# Changing a nanobody against the KH domain of Era

Our target is the type-2 KH domain of the GTPase Era from Tropheryma whipplei.

Target sequence: LEQEIPHSLLVEVEEILTDSNRVFIHANLYVERNSQKMIVLGKGGRTIKNISITSRLAIESFLGKKVYLRLIVKVVK

Starting nanobody, numbered sequentially rather than by an antibody scheme: QLQLVESGGGLVQAGGSMRLSCAASRNIRNIPTGWHRQAPGKQRELVAKIIVGAAFYADSVKGRFTISRDNTKNTVYLQMNSLKVEDTAVYYCAALEIIGGPTYWGQGTQVTVSS

Folding the sequences together gives this model.
């Protein structure tokens, strides 16, 4: 079963590091409540892993560079 | 939904300069954005991309083109210098929603470089 992504997800890029061939991106995903965090993480971290993979591939295609993506889910306040 | 509107294209002589603008309908601070181009009979190709403060260029334009962004105007720019006839193409603005989102495209703006 697929998990529903919260509608009020805020994405902030905290850090970008680059060299000639690679891009490292650290981004935080902010949700409003801990229950939303659990949904984004998913059972055994499955949902956030899938989000990370699909996002990395999309960013790689868009930038034309190899990308390492670190996503951290945080609750606001 | 994100709307992108390009402007600044037109006719320019080889060796000349031109600046393209891409106005976004909302804040793009954390959104990868940039430019592609498509010449007649060729596939669309990456030109330049920017995310936060990092910029990336196709080898064919390095040193001649500069991408920049004004976050207060939600606008991305492509400064094109030392233009060549080979730079003739329709230039498209693009933006990617990093998480779960699509790539958004503008309608394109024609750049024609004459000898």
């Amino acid at each position: 079963l697929e998990q529903e992504i919260p509608h009020s997800l805020l994405v902030e890029v905290e850090e970008i590091l680059t060299d000639s061939n690679r891009v490292f991106i650290h981004a935080n995903l902010y949700v409003e409540r801990n229950s939303q965090k659990m949904i984004v993480l998913g059972k055994g971290g499955r949902t956030i892993k899938n989000i990370s993979i699909t996002s990395r591939l999309a960013i790689e295609s868009f930038l034309g560079k190899k990308v390492y993506l670190r996503l951290i889910v945080k609750v606001v306040k | 939904q994100l709307q992108l509107v390009e402007s600044g294209g037109g006719l320019v002589q080889a060796g000349g300069s031109m600046r393209l603008s891409c106005a976004a309908s909302r804040n793009i601070r954390n959104i990868p954005t940039g430019w592609h181009r498509q010449a007649p009979g060729k596939q669309r190709e990456l030109v330049a991309k920017i995310i936060v403060g990092a910029a990336f260029y196709a080898d064919s334009v390095k040193g001649r083109f500069t991408i920049s962004r004004d976050n207060t105007k939600n606008t991305v720019y492509l400064q094109m210098n030392s233009l060549k006839v080979e730079d003739t193409a329709v230039y498209y603005c693009a933006a990617l929603e990093i998480i779960g989102g699509p790539t958004y495209w503008g309608q394109g703006t024609q750049v024609t470089v004459s000898s």

Every structure here, and every gain, loss or tie, is computed rather than measured.

## Trial 1: I51R and L96N

What I51R and L96N produce is far weaker predicted binding. In the starting design, binder I51 in CDR2 rests against target I16, while L96 in CDR3 meets the target's helical residues A58, I59 and F62. The variant has no reliable placement on the target. Putting charged or polar groups against these greasy partners is probably costly, though we cannot divide the blame.

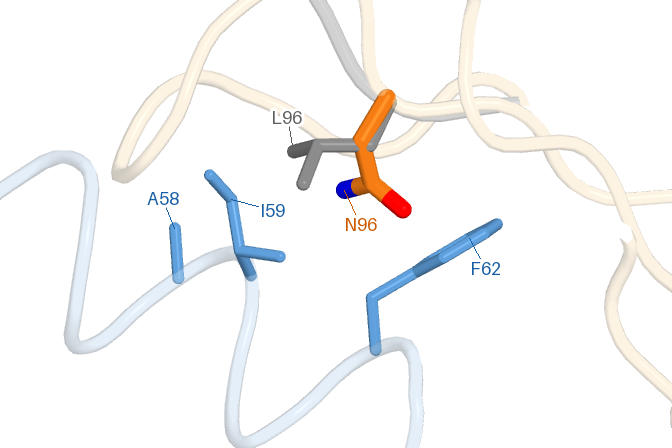
L96N laid onto the earlier pose, with the old side chain gray, the new one orange, and target A58, I59 and F62 blue. Dashes in these pictures mark polar contacts in a single prediction; the discussion ignores those that don't recur across predictions.

## Trial 2: K49T and I51N

We assess K49T with I51N, and the binder is predicted to fall far short of the best design so far, still the starting one. In CDR2, K49 lies along target F62 and L63 and hydrogen-bonds to the F62 backbone. Threonine probably lacks that reach, and asparagine is a poor match for target I16. With no dependable model of the new complex, both explanations remain inferences.

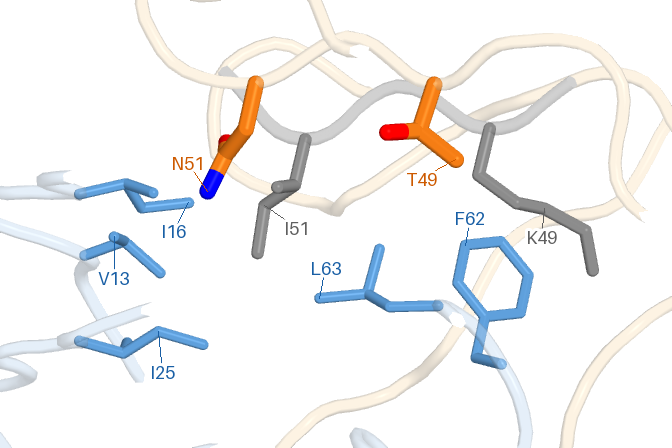
K49T and I51N beside target V13, I16, I25, F62 and L63.

## Trial 3: G100P and T103I

Of the two, the best design so far and the G100P, T103I variant, the better predicted binder is the former, by a wide margin. In CDR3, G100 only grazes target S55, and T103 leans on target F62. After the changes, the binding arrangement is uncertain. Proline restricts the backbone where glycine leaves it free, so it may distort the loop, but this trial does not isolate it.

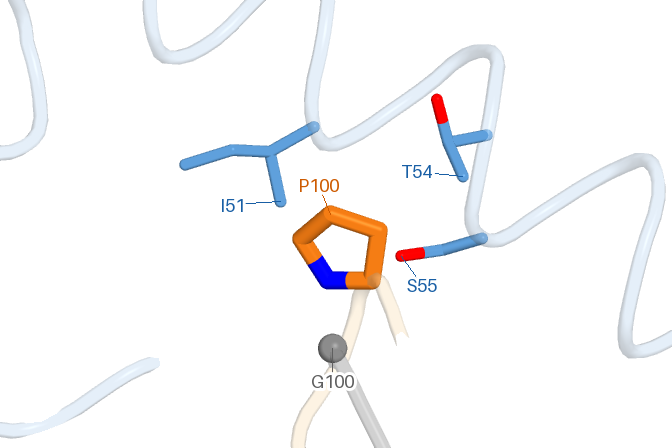
G100P near target I51, T54 and S55.

## Trial 4: I99M and T103S

I99M and T103S together produce much weaker modelled binding. Binder I99 in CDR3 sits in a hydrophobic cluster of target L9, V11, L29, I51 and L71. Methionine is longer and more flexible, while serine at 103 gives up a methyl group beside target F62. Either could loosen the fit, and we have no trustworthy structure to tell us which.

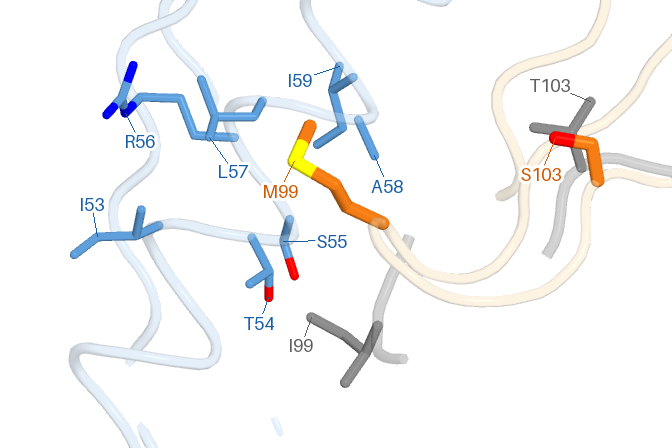
I99M and T103S overlaid on the earlier pose, with the target stretch from I53 to I59.

## Trial 5: F56M

We try F56M alone, and in the prediction it badly underperforms the best design so far. The F56 ring in CDR2 spans target T18, V23, L63 and K65, whereas the methionine variant finds no convincing position on the target. Methionine is also hydrophobic, so I infer that this site favors the broad, rigid shape of the ring.

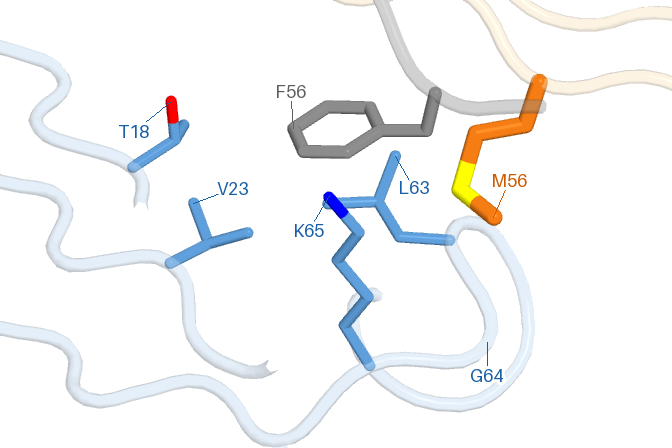
F56M among target T18, V23, L63, G64 and K65.

## Trial 6: G101T

Between the best design so far and the G101T variant, the prediction strongly prefers the former. G101 in CDR3 makes no lasting contact with the target, yet with threonine there the complex cannot be modelled with confidence. The contacts do not explain this. An effect on loop shape in this particular sequence is one possibility.

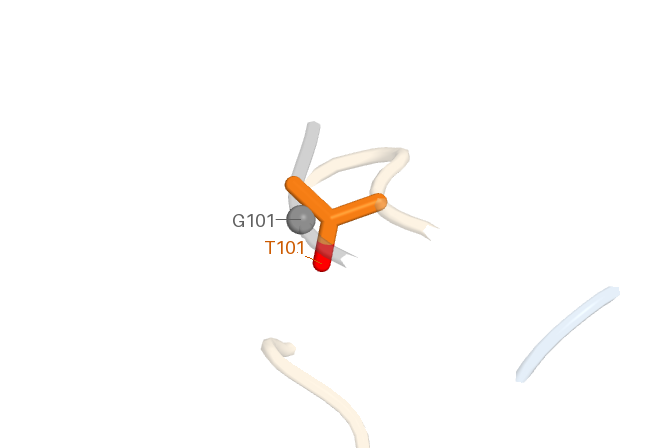
G101T, with no target residue near enough to be drawn.

## Trial 7: N30Q and I99Y

What N30Q and I99Y bring is a large drop in expected binding. N30 in CDR1 lies against target E12 and V13 and hydrogen-bonds to the backbone of V13, in a strand. Glutamine's extra carbon could displace the bonding amide, and tyrosine could crowd the hydrophobic site that holds binder I99. The variant has no settled pose, so neither idea can be checked.

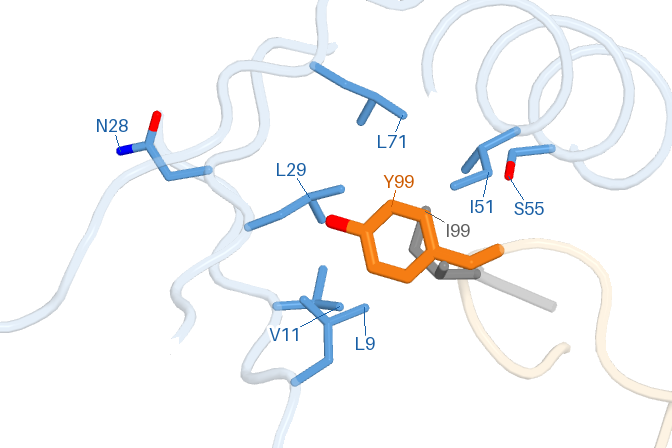
I99Y placed on the earlier pose, with target residues including L9, V11, L29, I51 and L71.

## Trial 8: P32I and I51L

We assess P32I with I51L, and the binder is predicted to outperform the best design so far. In CDR1, P32 touches only target F62, while I32 also reaches I59. In CDR2, L51 keeps the contact with target I16 and adds V13. Both changes extend nonpolar contact, one on the helix and one on the strands, which plausibly explains their joint gain. We carry both forward.

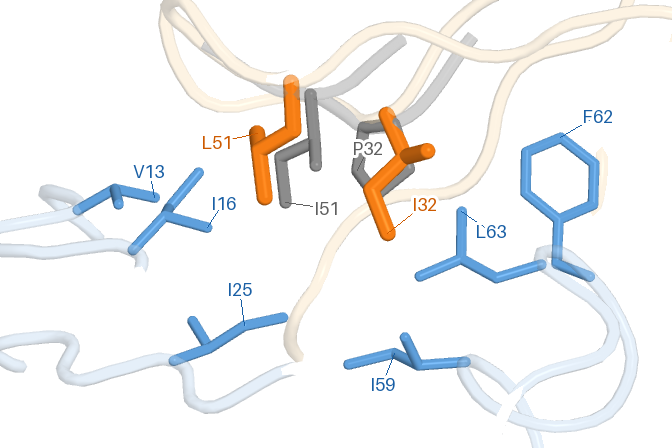
P32I and I51L with target V13, I16, I25, I59, F62 and L63.

## Trial 9: I32V and K49L

Of the best design so far and the I32V, K49L variant, the better computed binder is the design we already have. The shorter V32 keeps target F62 but loses I59. L49 meets target F62 and L63, as lysine does, while the binder's framework residue L46 loses its contact with L63. Thinner coverage of the helix may account for the decline, and either change could contribute.

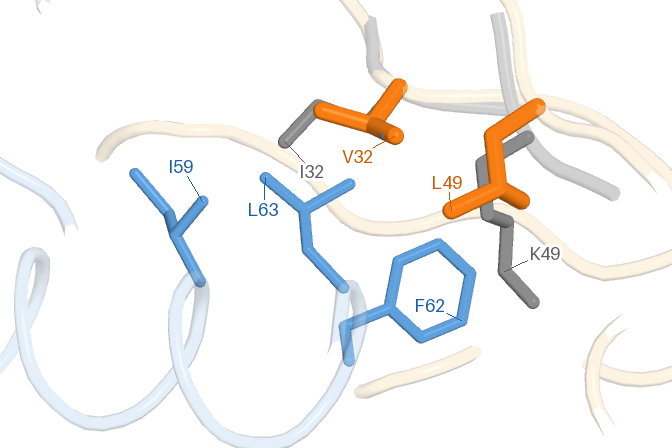
I32V and K49L beside target I59, F62 and L63.

## Trial 10: N30G and L96D

N30G and L96D yield far weaker predicted binding. By now, binder N30 hydrogen-bonds to the backbones of target V11 and V13, and glycine has no side chain to offer that strand. Aspartate at 96 would put a charge against target A58, I59 and F62, whose side chains cannot compensate it for lost water. Both are plausible costs, and no credible complex emerges.

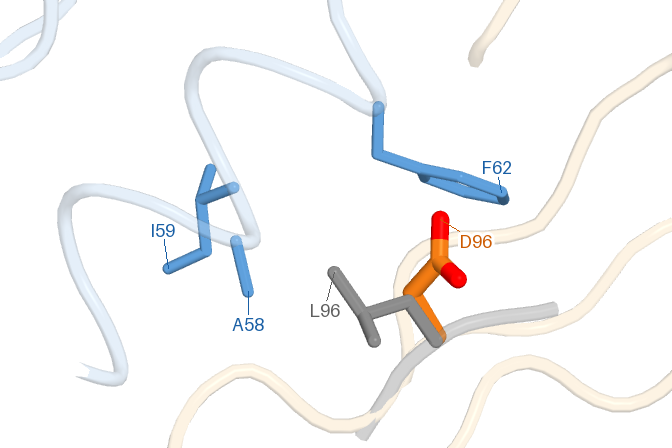
L96D superimposed on the earlier pose, facing target A58, I59 and F62.

## Trial 11: A94M

We test A94M, and the binder is computed to trail the best design so far by a long way. At this CDR3 position, alanine and methionine both touch target F62. Elsewhere, binder I98 gains target V11, and the G100 backbone gains a hydrogen bond to target S55. But binder L46 loses target L63, and I99 loses target I51. The larger side chain seems to shift the interface, and the new contacts do not make up for it.

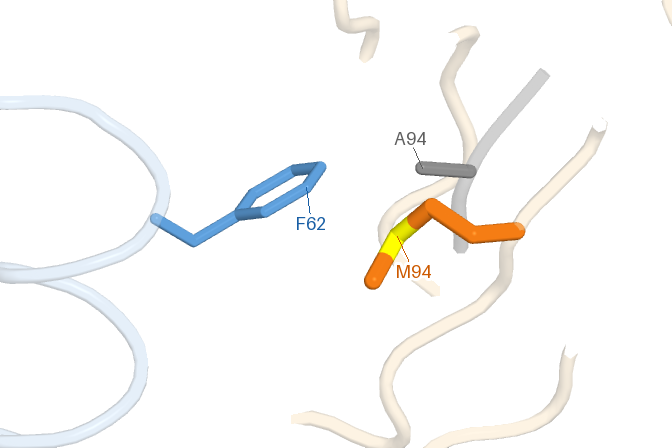
A94M next to target F62.

## Trial 12: G101T and T103I

Of the two, the best design so far and the G101T, T103I variant, the better predicted binder is the variant. T101 just brushes target E2, and I103 keeps the contact with target F62, offering the ring a wholly nonpolar surface. Binder I98 gains target V11 and V13, and F56 picks up target I16 as V52 lets it go. We keep both changes.

Recall that G101T alone, and T103I with G100P, fare far worse in the starting design. Here they have each other, along with I32 and L51, so their value appears to depend on the surrounding sequence.

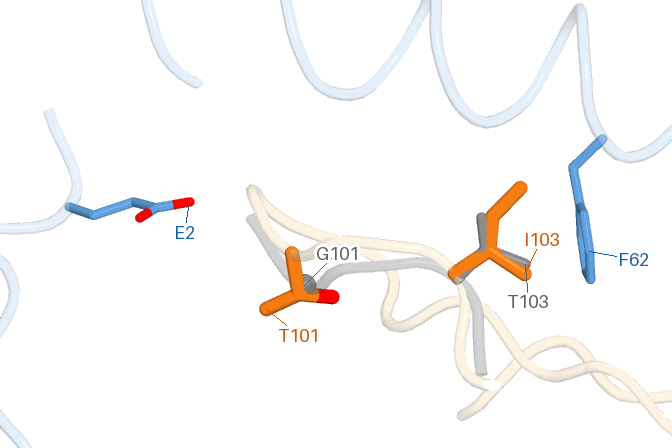
G101T and T103I with target E2 and F62.

## Trial 13: V52L

What V52L produces is tighter predicted binding. In CDR2, V52 reaches only target V13, while the longer leucine covers both V13 and I16. Binder R29 in CDR1 also gains a hydrogen bond to the target V13 backbone. Here we can credit a single change, which probably fills out the fit against the hydrophobic strand surface. We carry L52 forward.

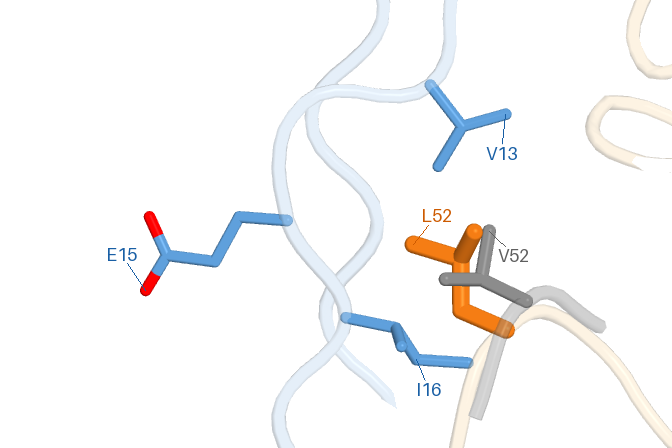
V52L beside target V13, E15 and I16.

## Trial 14: N30M and I103W

We assess N30M with I103W, and the modelled binder falls far below the best design so far. Methionine lacks the amide that suits N30 to the backbone of target V11 and V13. Tryptophan may be too bulky for the place I103 occupies against target F62. The variant cannot be placed reliably, and the two effects remain entangled.

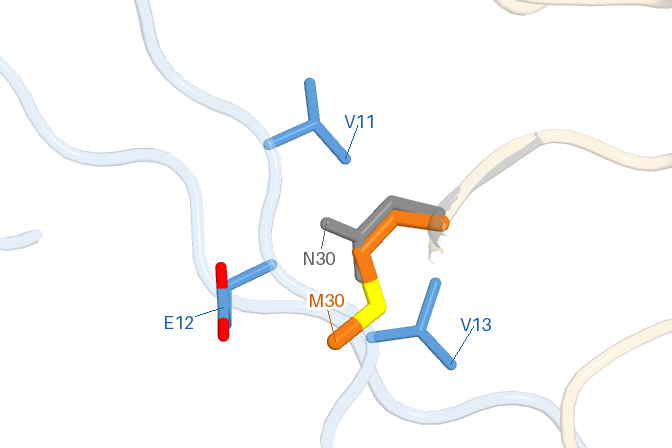
N30M laid onto the earlier pose, alongside target V11, E12 and V13.

## Trial 15: I99V

Between the best design so far and the I99V variant, neither is clearly the better predicted binder. Valine keeps target L29 and I51 but gives up L9, V11 and L71. So a shorter list of contacts need not mean a worse design, and a smaller branched hydrophobic residue seems sufficient here. We stay with I99.

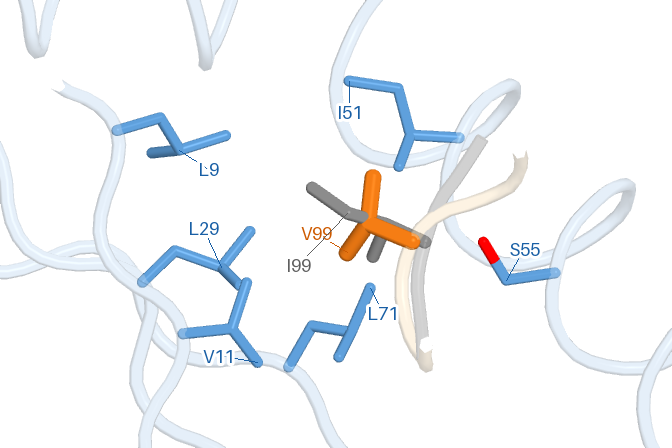
I99V among target L9, V11, L29, I51, S55 and L71.

## Trial 16: I99V and G100S

I99V with G100S leaves expected binding about the same. V99 now touches only target L29. Where glycine merely skims target S55, S100 makes a backbone hydrogen bond to it and rests against target T54. Since I99V alone is also neutral, serine appears tolerated without adding a clear benefit. We keep neither change.

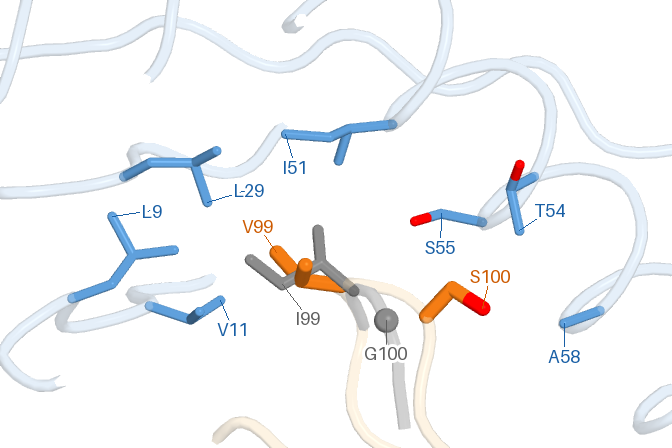
I99V and G100S with target L9, V11, L29, I51, T54, S55 and A58.

## Trial 17: N30S and I32V

We try N30S with I32V, and the binder is predicted to do far worse than the best design so far. Serine is polar but may be too short to replace N30 along target V11 and V13. Valine may again lose the reach of I32 to target I59. The new pose is too uncertain to confirm either suggestion.

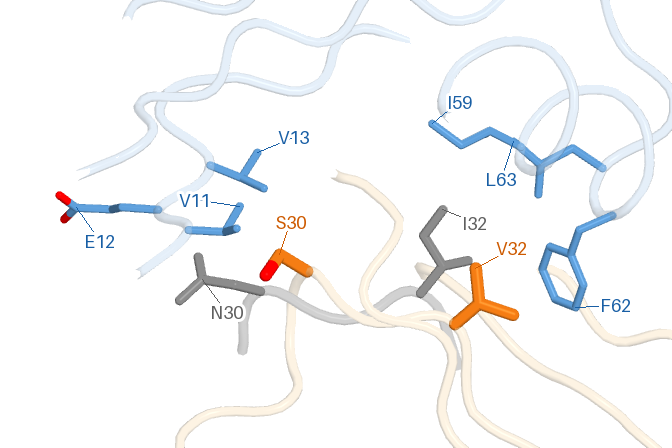
N30S and I32V near target V11, E12, V13, I59, F62 and L63.

## Trial 18: N30T and L96V

Of the best design so far and the N30T, L96V variant, the former is by far the better computed binder. Threonine may not reproduce the hydrogen bonds of N30 to the target strand. Valine stays hydrophobic but may fall short of target A58, I59 and F62, which L96 reaches. We get no well-defined complex, and neither change is tested alone.

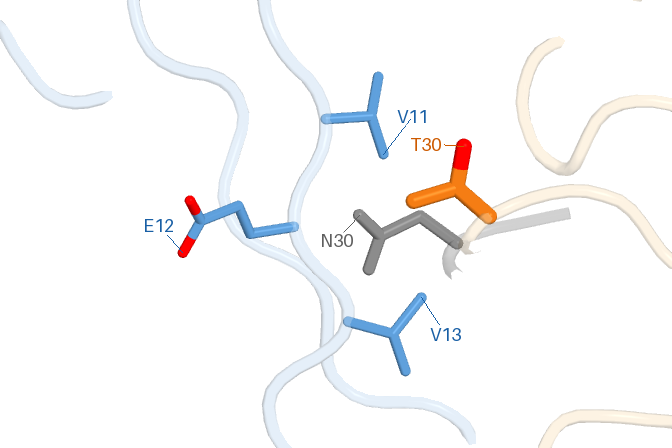
N30T beside target V11, E12 and V13.

## Trial 19: A54M and A94Y

What A54M and A94Y produce is much weaker predicted binding, with no dependable pose. A54 in CDR2 sits against target I16, and A94 against target F62. Both replacements are far larger. Crowding at 94 would agree with the A94M result, but it leaves us unable to judge position 54 separately.

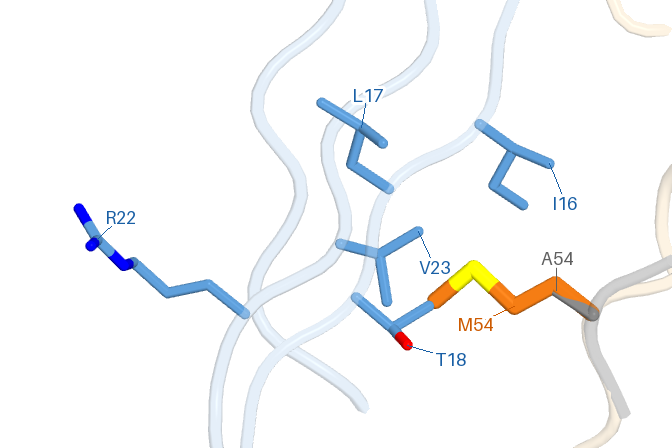
A54M overlaid on the earlier pose, with target I16, L17, T18, R22 and V23.

## The design with P32I, I51L, V52L, G101T and T103I

The overall best design comes from trial 13. It is predicted to bind far better than the starting nanobody, and its interface is modelled with confidence.

Final sequence: QLQLVESGGGLVQAGGSMRLSCAASRNIRNIITGWHRQAPGKQRELVAKILLGAAFYADSVKGRFTISRDNTKNTVYLQMNSLKVEDTAVYYCAALEIIGTPIYWGQGTQVTVSS

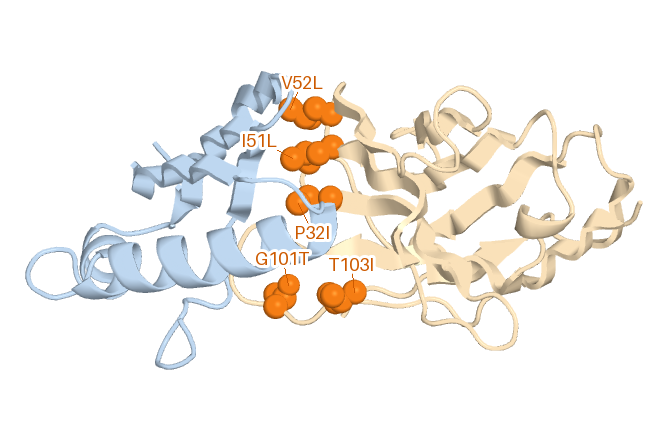
The whole final complex, with the target pale blue, the binder pale orange, and side chains that differ from the start as orange spheres.

So what does this target want from a binder? The predictions favor close hydrophobic coverage of the target helix at A58, I59, F62 and L63. Binder I32, L96 and I103 supply branched nonpolar side chains there, supported by L46 and a small alanine at 94. The long K49 lies along the same surface and hydrogen-bonds to the target F62 backbone.

On the target's strands, they favor binder leucines at 51 and 52 over target V13 and I16, and an aromatic ring at binder 56 bridging toward the helix. The strand backbone takes polar partners, binder N30 and R29. Every replacement of N30 fares far worse, although each comes with a second change.

In CDR3, I98 covers target V11, V13 and I59 while its backbone bonds to target S55. Position 99 accepts isoleucine or valine against the cluster around target L29. Threonine at 101 is favored only in the company of I103, in a design already carrying I32 and L51.

The predictions argue most directly against bulk at binder 94 and against trading the ring at 56 for methionine. From paired changes, they also caution against polar or charged residues at binder 51 and 96, shorter side chains at 32, 49 and 96, proline at 100, and large aromatics at 99 and 103. What they favor is modest, mostly hydrophobic adjustment that extends the existing fit and preserves the hydrogen bonds to the target's backbone.